The target is aspartate kinase.

Target sequence: MKPVITNLYITQNVTLITLINVPSPIDQRAKIFSALADAGINIDMVSQTTPFKEVINISFSLNDDDFFNAIQALKVFKSSIPDLRIEVNSNNTKISLFGEAMRHTTGVFAKALELLVASNVDVKIITTSESDISFLIYSSDEKKAINALTKHYNIGI

Starting minibinder: SREGETPEELDARLRRVLRRIRRGEVVYLDDEDLRSFAAFMRRKRRAGSKAGSVSLYVDVEYDPETGRAIYRLEASYIDPDISDSDD

This is the structural model for those sequences.
Amino acid sequence: MKPVITNLYITQNVTLITLINVPSPIDQRAKIFSALADAGINIDMVSQTTPFKEVINISFSLNDDDFFNAIQALKVFKSSIPDLRIEVNSNNTKISLFGEAMRHTTGVFAKALELLVASNVDVKIITTSESDISFLIYSSDEKKAINALTKHYNIGI
Amino acid sequence: SREGETPEELDARLRRVLRRIRRGEVVYLDDEDLRSFAAFMRRKRRAGSKAGSVSLYVDVEYDPETGRAIYRLEASYIDPDISDSDD
Repeated sequence: MKPVITNLYITQNVTLITLINVPSPIDQRAKIFSALADAGINIDMVSQTTPFKEVINISFSLNDDDFFNAIQALKVFKSSIPDLRIEVNSNNTKISLFGEAMRHTTGVFAKALELLVASNVDVKIITTSESDISFLIYSSDEKKAINALTKHYNIGI
Repeated sequence: SREGETPEELDARLRRVLRRIRRGEVVYLDDEDLRSFAAFMRRKRRAGSKAGSVSLYVDVEYDPETGRAIYRLEASYIDPDISDSDD
């Protein structure tokens, strides 16, 4: 019997950026992410809303060390997108659950959420793949989230 | 940073900026102060301070006389578990 979750990974010092009121045509997003890439900024955990009234909100994460440079790259879009707002939240922790058996097991995501709810952990953004689930949480919740997850999944250290 | 300002004086000034933002005030920073504020927030986080976890709206304005960016900061969300206590 293979365990569903075999590894837990922690990434600290994570900044969440949310861009508010981005025009929904895809070329705008492409220009924004190209500017971040040109500035040498690695992004992670990308999520967006569906279009509403021809705008979207986009969230993504990056290392806390890139905060200032990210703002420098993004500020150039204010002239072409006057309603653009940039929400920045620093000092977060990414927790990633990995397991090959996850691709063949239903309910893994739901169970992970139940454990976080039981521990009073709020989740800011979630990304998933067939074998990986990542949660962005307040760094102040890191210890209790790790304890709940490692205890349930019997993961060492 | 400002000429003649010690690291301790800069830290105190940036701590006051953060405190104003957490009280819901709008704060304006230029490029230099924004760079310093970002570094200050990194130091708070690495020290384990809950004060380093704050959500901000950042608007960019341009001074018409100099062309320099001015950043308007305000809190978008304040974690109810974080107090106004320093550090």

All structures and changes in binding described here were computed, not measured.

## Variant 1: p.Tyr71Glu

Relative to the starting design, the first parent, p.Tyr71Glu made the predicted interaction far weaker. From binder strand 3, the tyrosine had rested against target Ile71 and Lys75 and hydrogen-bonded to Gln72 and Lys75. Glutamate gave no reliable pose, perhaps because a short, charged side chain could not cover this partly nonpolar surface.

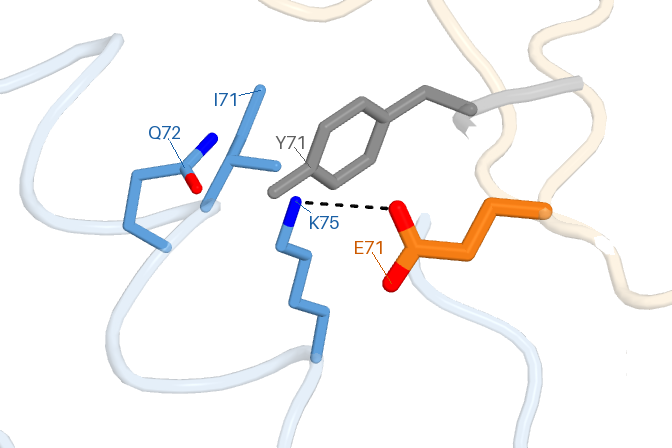
The p.Tyr71Glu site, with the old side chain gray, the new one orange, and target Ile71, Gln72 and Lys75 blue. These views use one predicted model apiece and draw its polar contacts as dashes; a bond that most other predictions lack is treated as absent in the text.

## Variant 2: p.Arg45Met + p.Arg46Leu + p.Tyr71Arg

With p.Arg45Met + p.Arg46Leu + p.Tyr71Arg, computed binding came out far weaker than for the parent. The binder's helix 2 arginines had formed salt bridges with target Asp64 and Asp65, which nonpolar residues cannot do. The tyrosine ring also went, so blame could not be apportioned. No dependable pose emerged.

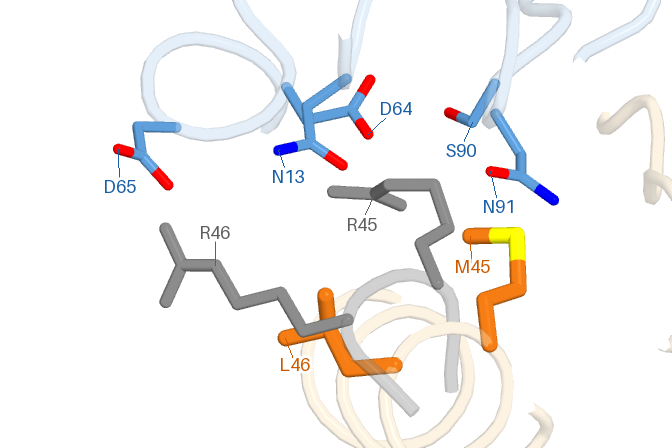
Replacements p.Arg45Met + p.Arg46Leu, with target Asp64, Asp65, Ser90 and Asn91.

## Variant 3: p.Leu34Asn

The p.Leu34Asn variant was predicted to bind much less strongly. The helix 2 leucine had nestled against target Phe67, Phe68 and Ile71. With asparagine the binder could not be placed confidently, suggesting that a polar amide suited this hydrophobic patch poorly.

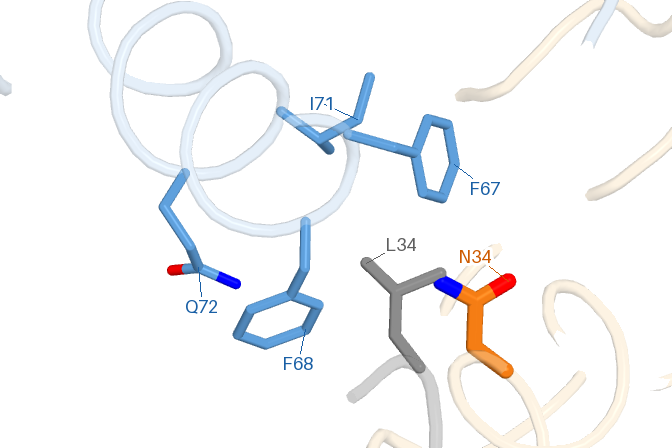
Replacement p.Leu34Asn, with target Phe67, Phe68, Ile71 and Gln72.

## Variant 4: p.Ala38Gly + p.Val54Ala + p.Val58Pro

If p.Ala38Gly + p.Val54Ala + p.Val58Pro were made, binding would be expected to suffer. Binder Ala38 had touched target Phe67, while the strand 2 valines made backbone hydrogen bonds to target Asn89 and Ile86. These contacts vanished in a different pose. Glycine can loosen a helix and proline can disrupt strand pairing, but neither effect was isolated.

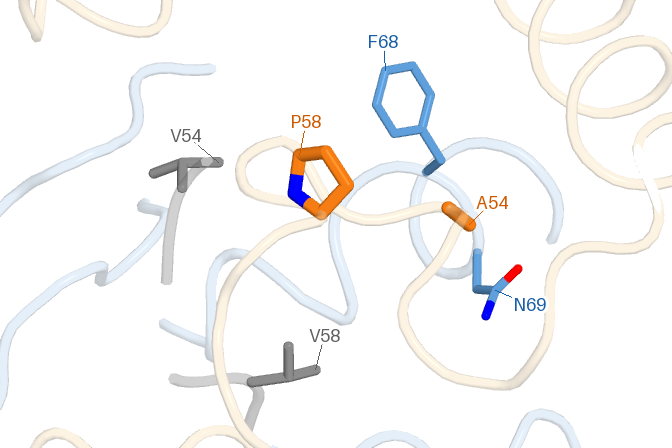
Replacements p.Val54Ala + p.Val58Pro, with the parent overlaid on the new pose and target Phe68 and Asn69 drawn.

## Variant 5: p.Lys50Ala + p.Val54Ile + p.Glu74Arg

Predicted binding under p.Lys50Ala + p.Val54Ile + p.Glu74Arg was roughly preserved, and the parent stayed. Binder Lys50 and Glu74 had only grazed the target. The pose shifted: the backbone bond of binder residue 54 moved from target Asn89 to Asn91, and that of binder Leu56 from target Val88 to Ser90, apparently an even exchange.

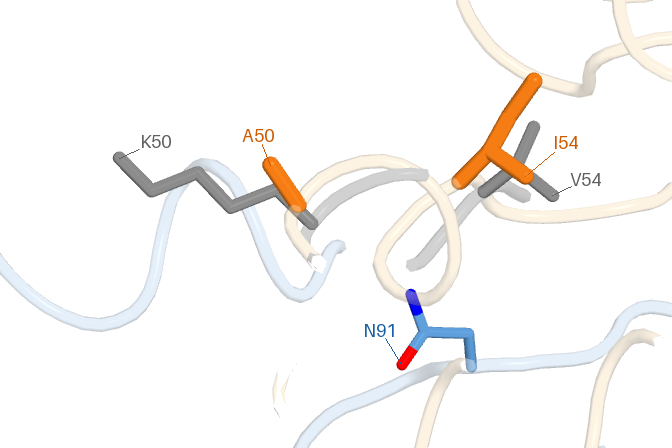
Replacements p.Lys50Ala + p.Val54Ile, with the parent overlaid on the new pose and target Asn91 drawn.

## Variant 6: p.Asp79Gln

Relative to the parent, p.Asp79Gln made the modelled interaction stronger. The binder's loop aspartate had merely brushed target Tyr138, whereas glutamine lay against that ring and hydrogen-bonded to target Ser140. Longer reach and the loss of negative charge may both have helped. This variant became the parent.

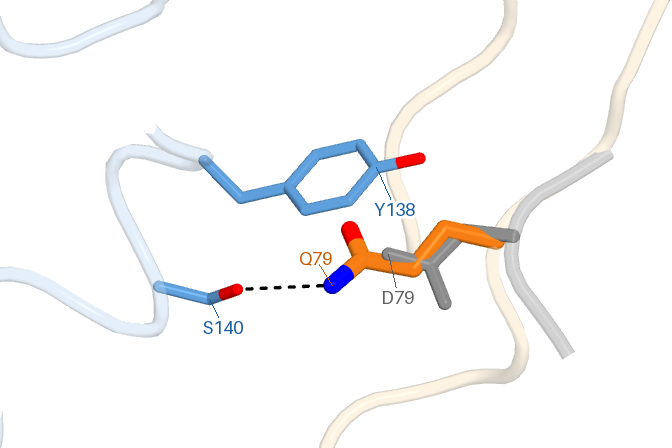
Replacement p.Asp79Gln, with target Tyr138 and Ser140.

## Variant 7: p.Arg35Pro

With p.Arg35Pro, predicted binding came out far weaker than for the parent. Proline kept the contact with target Phe68, but further along helix 2, binder Arg42 and Arg45 lost their packing against target Asp65 and Ser90. Lacking a backbone amide hydrogen, proline probably distorted the helix.

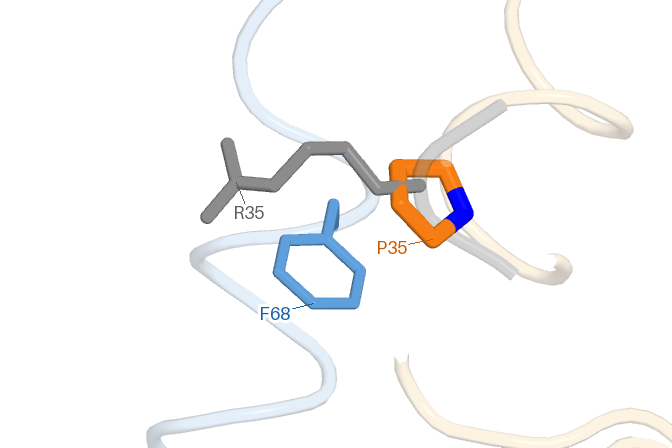
Replacement p.Arg35Pro, with target Phe68.

## Variant 8: p.Val58Ile

The p.Val58Ile variant was predicted to bind more strongly and became the parent. This strand 2 position kept its backbone bond to target Ile86, while its side chain exchanged target Ile71 for Phe67 and Val88. Isoleucine retains valine's strand-favoring branching, and its extra carbon probably filled the hydrophobic space better.

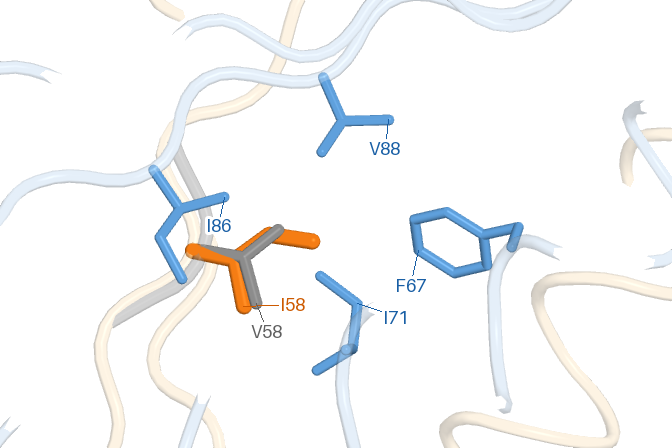
Replacement p.Val58Ile, with target Phe67, Ile71, Ile86 and Val88.

## Variant 9: p.Tyr57Leu + p.Leu73Ile

If p.Tyr57Leu + p.Leu73Ile were made, binding would be expected to improve, and both were carried forward. Binder Leu57 only skimmed target Arg85 and Glu87, where tyrosine had packed, and binder residue 73 had no stable target contact before or after. On strand 2, binder Ile58 and Asp59 gained packing against target Ile86 and Arg85, but other contacts disappeared, leaving no clear explanation.

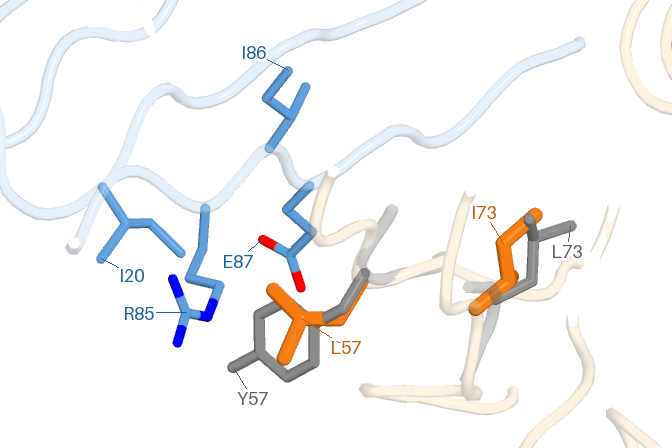
Replacements p.Tyr57Leu + p.Leu73Ile, with target Ile20, Arg85, Ile86 and Glu87.

## Variant 10: p.Arg45His + p.Ala69Gly + p.Gln79Arg

Computed binding under p.Arg45His + p.Ala69Gly + p.Gln79Arg was improved, and all three entered the parent. Binder Arg79 kept the contacts with target Tyr138 and Ser140 and added salt bridges to Asp122 and Asp141. Binder His45 still touched target Asn91 but gave up a bridge to Asp64, while binder residue 69 remained peripheral. The new charge pairs were a plausible cause, though untested alone.

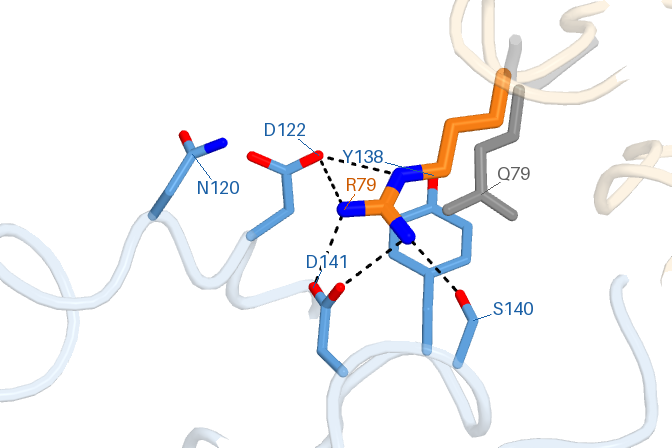
Replacement p.Gln79Arg, with target Asp122, Tyr138, Ser140 and Asp141.

## Variant 11: p.Val54Ile

Relative to the parent, p.Val54Ile made the predicted interaction neither clearly stronger nor weaker, and it was not kept. Both residues bonded to target Asn89 through the strand 2 backbone, so the larger side chain apparently added little.

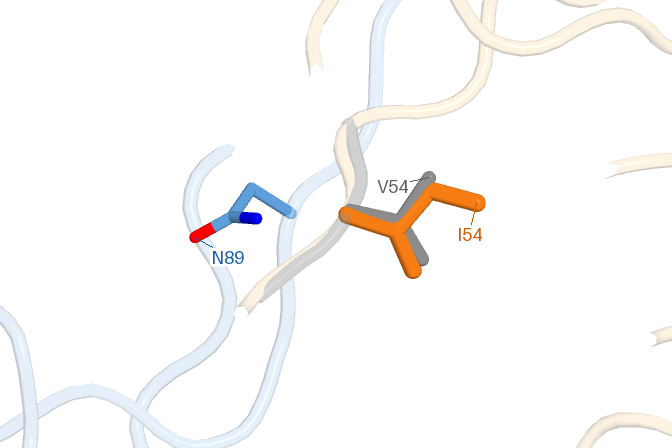
Replacement p.Val54Ile, with target Asn89.

## Variant 12: p.Leu56Val

With p.Leu56Val, modelled binding came out about equal to that of the parent, which was retained. The backbone pairing with target Val88 survived. Binder Leu57 gained contact with target Glu87 as binder Ile58 lost target Phe67, changes that may have cancelled out.

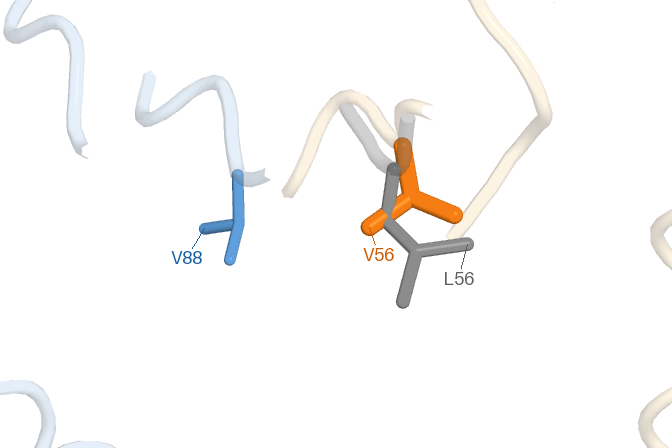
Replacement p.Leu56Val, with target Val88.

## Variant 13: p.Arg46Asn + p.Arg79His

The p.Arg46Asn + p.Arg79His variant was predicted to bind less strongly. Binder Asn46 lost the salt bridge to target Asp65. Binder His79, shorter than arginine and mostly neutral, still met target Tyr138 but lost the bonds to Asp122, Asp141 and Ser140. Removing positive charge at either acidic site could have been responsible.

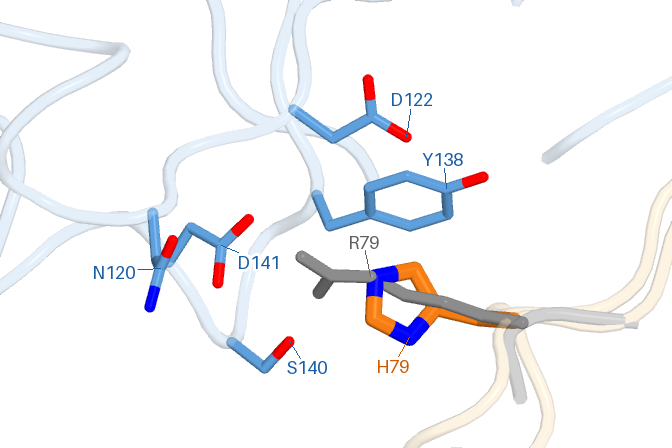
Replacement p.Arg79His, with target Asp122, Tyr138, Ser140 and Asp141.

## Variant 14: p.Arg46His + p.Asp59Tyr + p.Tyr71Leu

If p.Arg46His + p.Asp59Tyr + p.Tyr71Leu were made, binding would be expected to be severely compromised. Binder His46 lost the bridge to target Asp65, and binder Tyr59 those to target Lys78 and Arg85. Binder Leu71 lay against target Lys75 and Lys78, whereas tyrosine had engaged Ile71 and Gln72. The losses probably added up, though their shares were unknown.

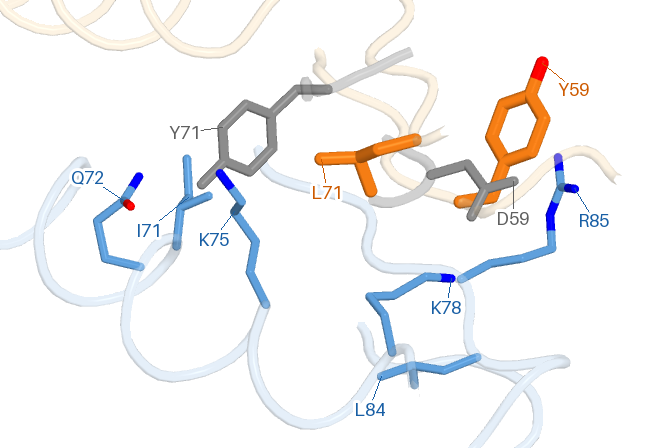
Replacements p.Asp59Tyr + p.Tyr71Leu, with target Ile71, Gln72, Lys75, Lys78 and Arg85.

## Variant 15: p.Gly67Asn

Predicted binding under p.Gly67Asn was essentially preserved, and the parent stood. This strand 3 position reached target Lys75 through its backbone, a bond that asparagine also made.

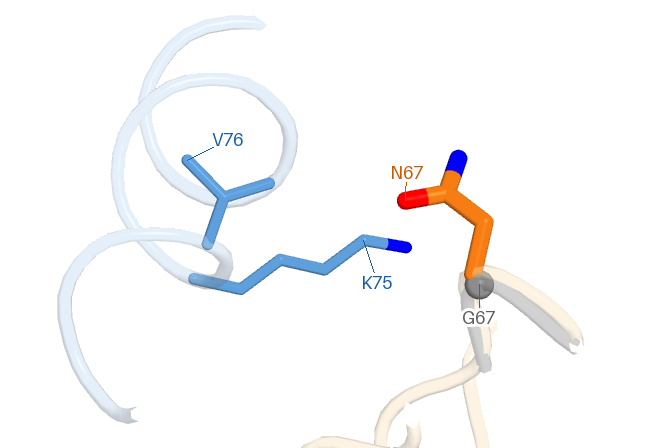
Replacement p.Gly67Asn, with target Lys75 and Val76.

## Variant 16: p.Arg35Leu

Relative to the parent, p.Arg35Leu left the computed interaction about as strong, and it was not adopted. Leucine leaned on target Phe68 as arginine had. Since both favor helices, proline's earlier cost probably reflected backbone geometry more than lost charge.

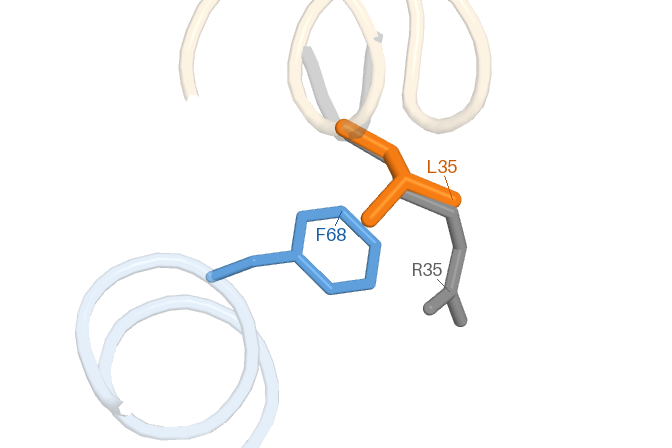
Replacement p.Arg35Leu, with target Phe68.

## Variant 17: p.Arg68Asn

With p.Arg68Asn, predicted binding came out about level with the parent, which remained in place. Both strand 3 residues made only glancing contact with target Lys75, so little seemed to depend on this side chain.

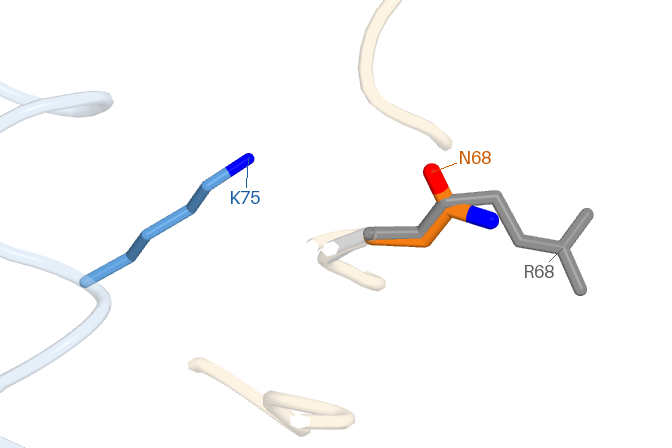
Replacement p.Arg68Asn, with target Lys75.

## The final design

Variant 10 was the best overall, with a confidently modelled interface and far stronger predicted binding than the start. It carried p.Arg45His + p.Tyr57Leu + p.Val58Ile + p.Ala69Gly + p.Leu73Ile + p.Asp79Arg.

Final sequence: SREGETPEELDARLRRVLRRIRRGEVVYLDDEDLRSFAAFMRRKHRAGSKAGSVSLLIDVEYDPETGRGIYRIEASYIRPDISDSDD

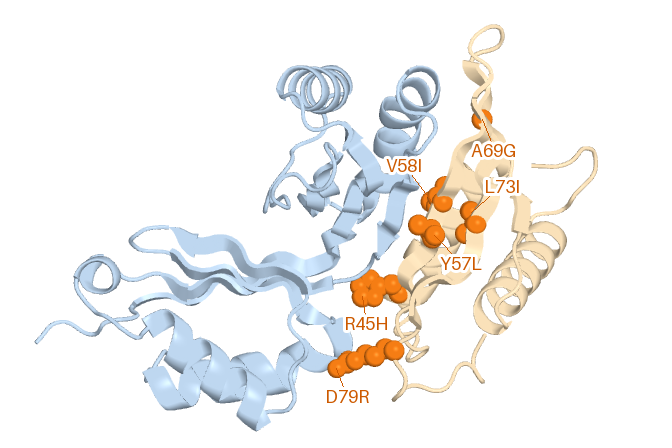
The final complex, with the target pale blue, the binder pale orange and side chains that differ from the start as orange spheres.

## What the target wants from a binder

The predictions favored a hydrophobic center beside a paired strand. Binder Leu34, Ala38 and Ile58 gathered around target Phe67, with isoleucine preferred to valine at 58, while binder Tyr71 offered a ring to target Ile71 and a hydrogen bond to Gln72. Binder positions 54, 56 and 58 bonded through the backbone to target Asn89, Val88 and Ile86, and branched nonpolar residues suited all three.

Around this center, the predictions favored complementary charges: binder Arg42 and Arg46 facing target Asp65, binder Asp59 facing target Lys78 and Arg85, and binder Arg79 lying against target Tyr138 while reaching Asp122 and Asp141. They disfavored a polar amide at binder position 34, proline within helix 2 and an acid at 71. Less certainly, because the replacements came in groups, they also argued against proline in the pairing strand and against removing the salt bridges at binder positions 46, 59 and 79.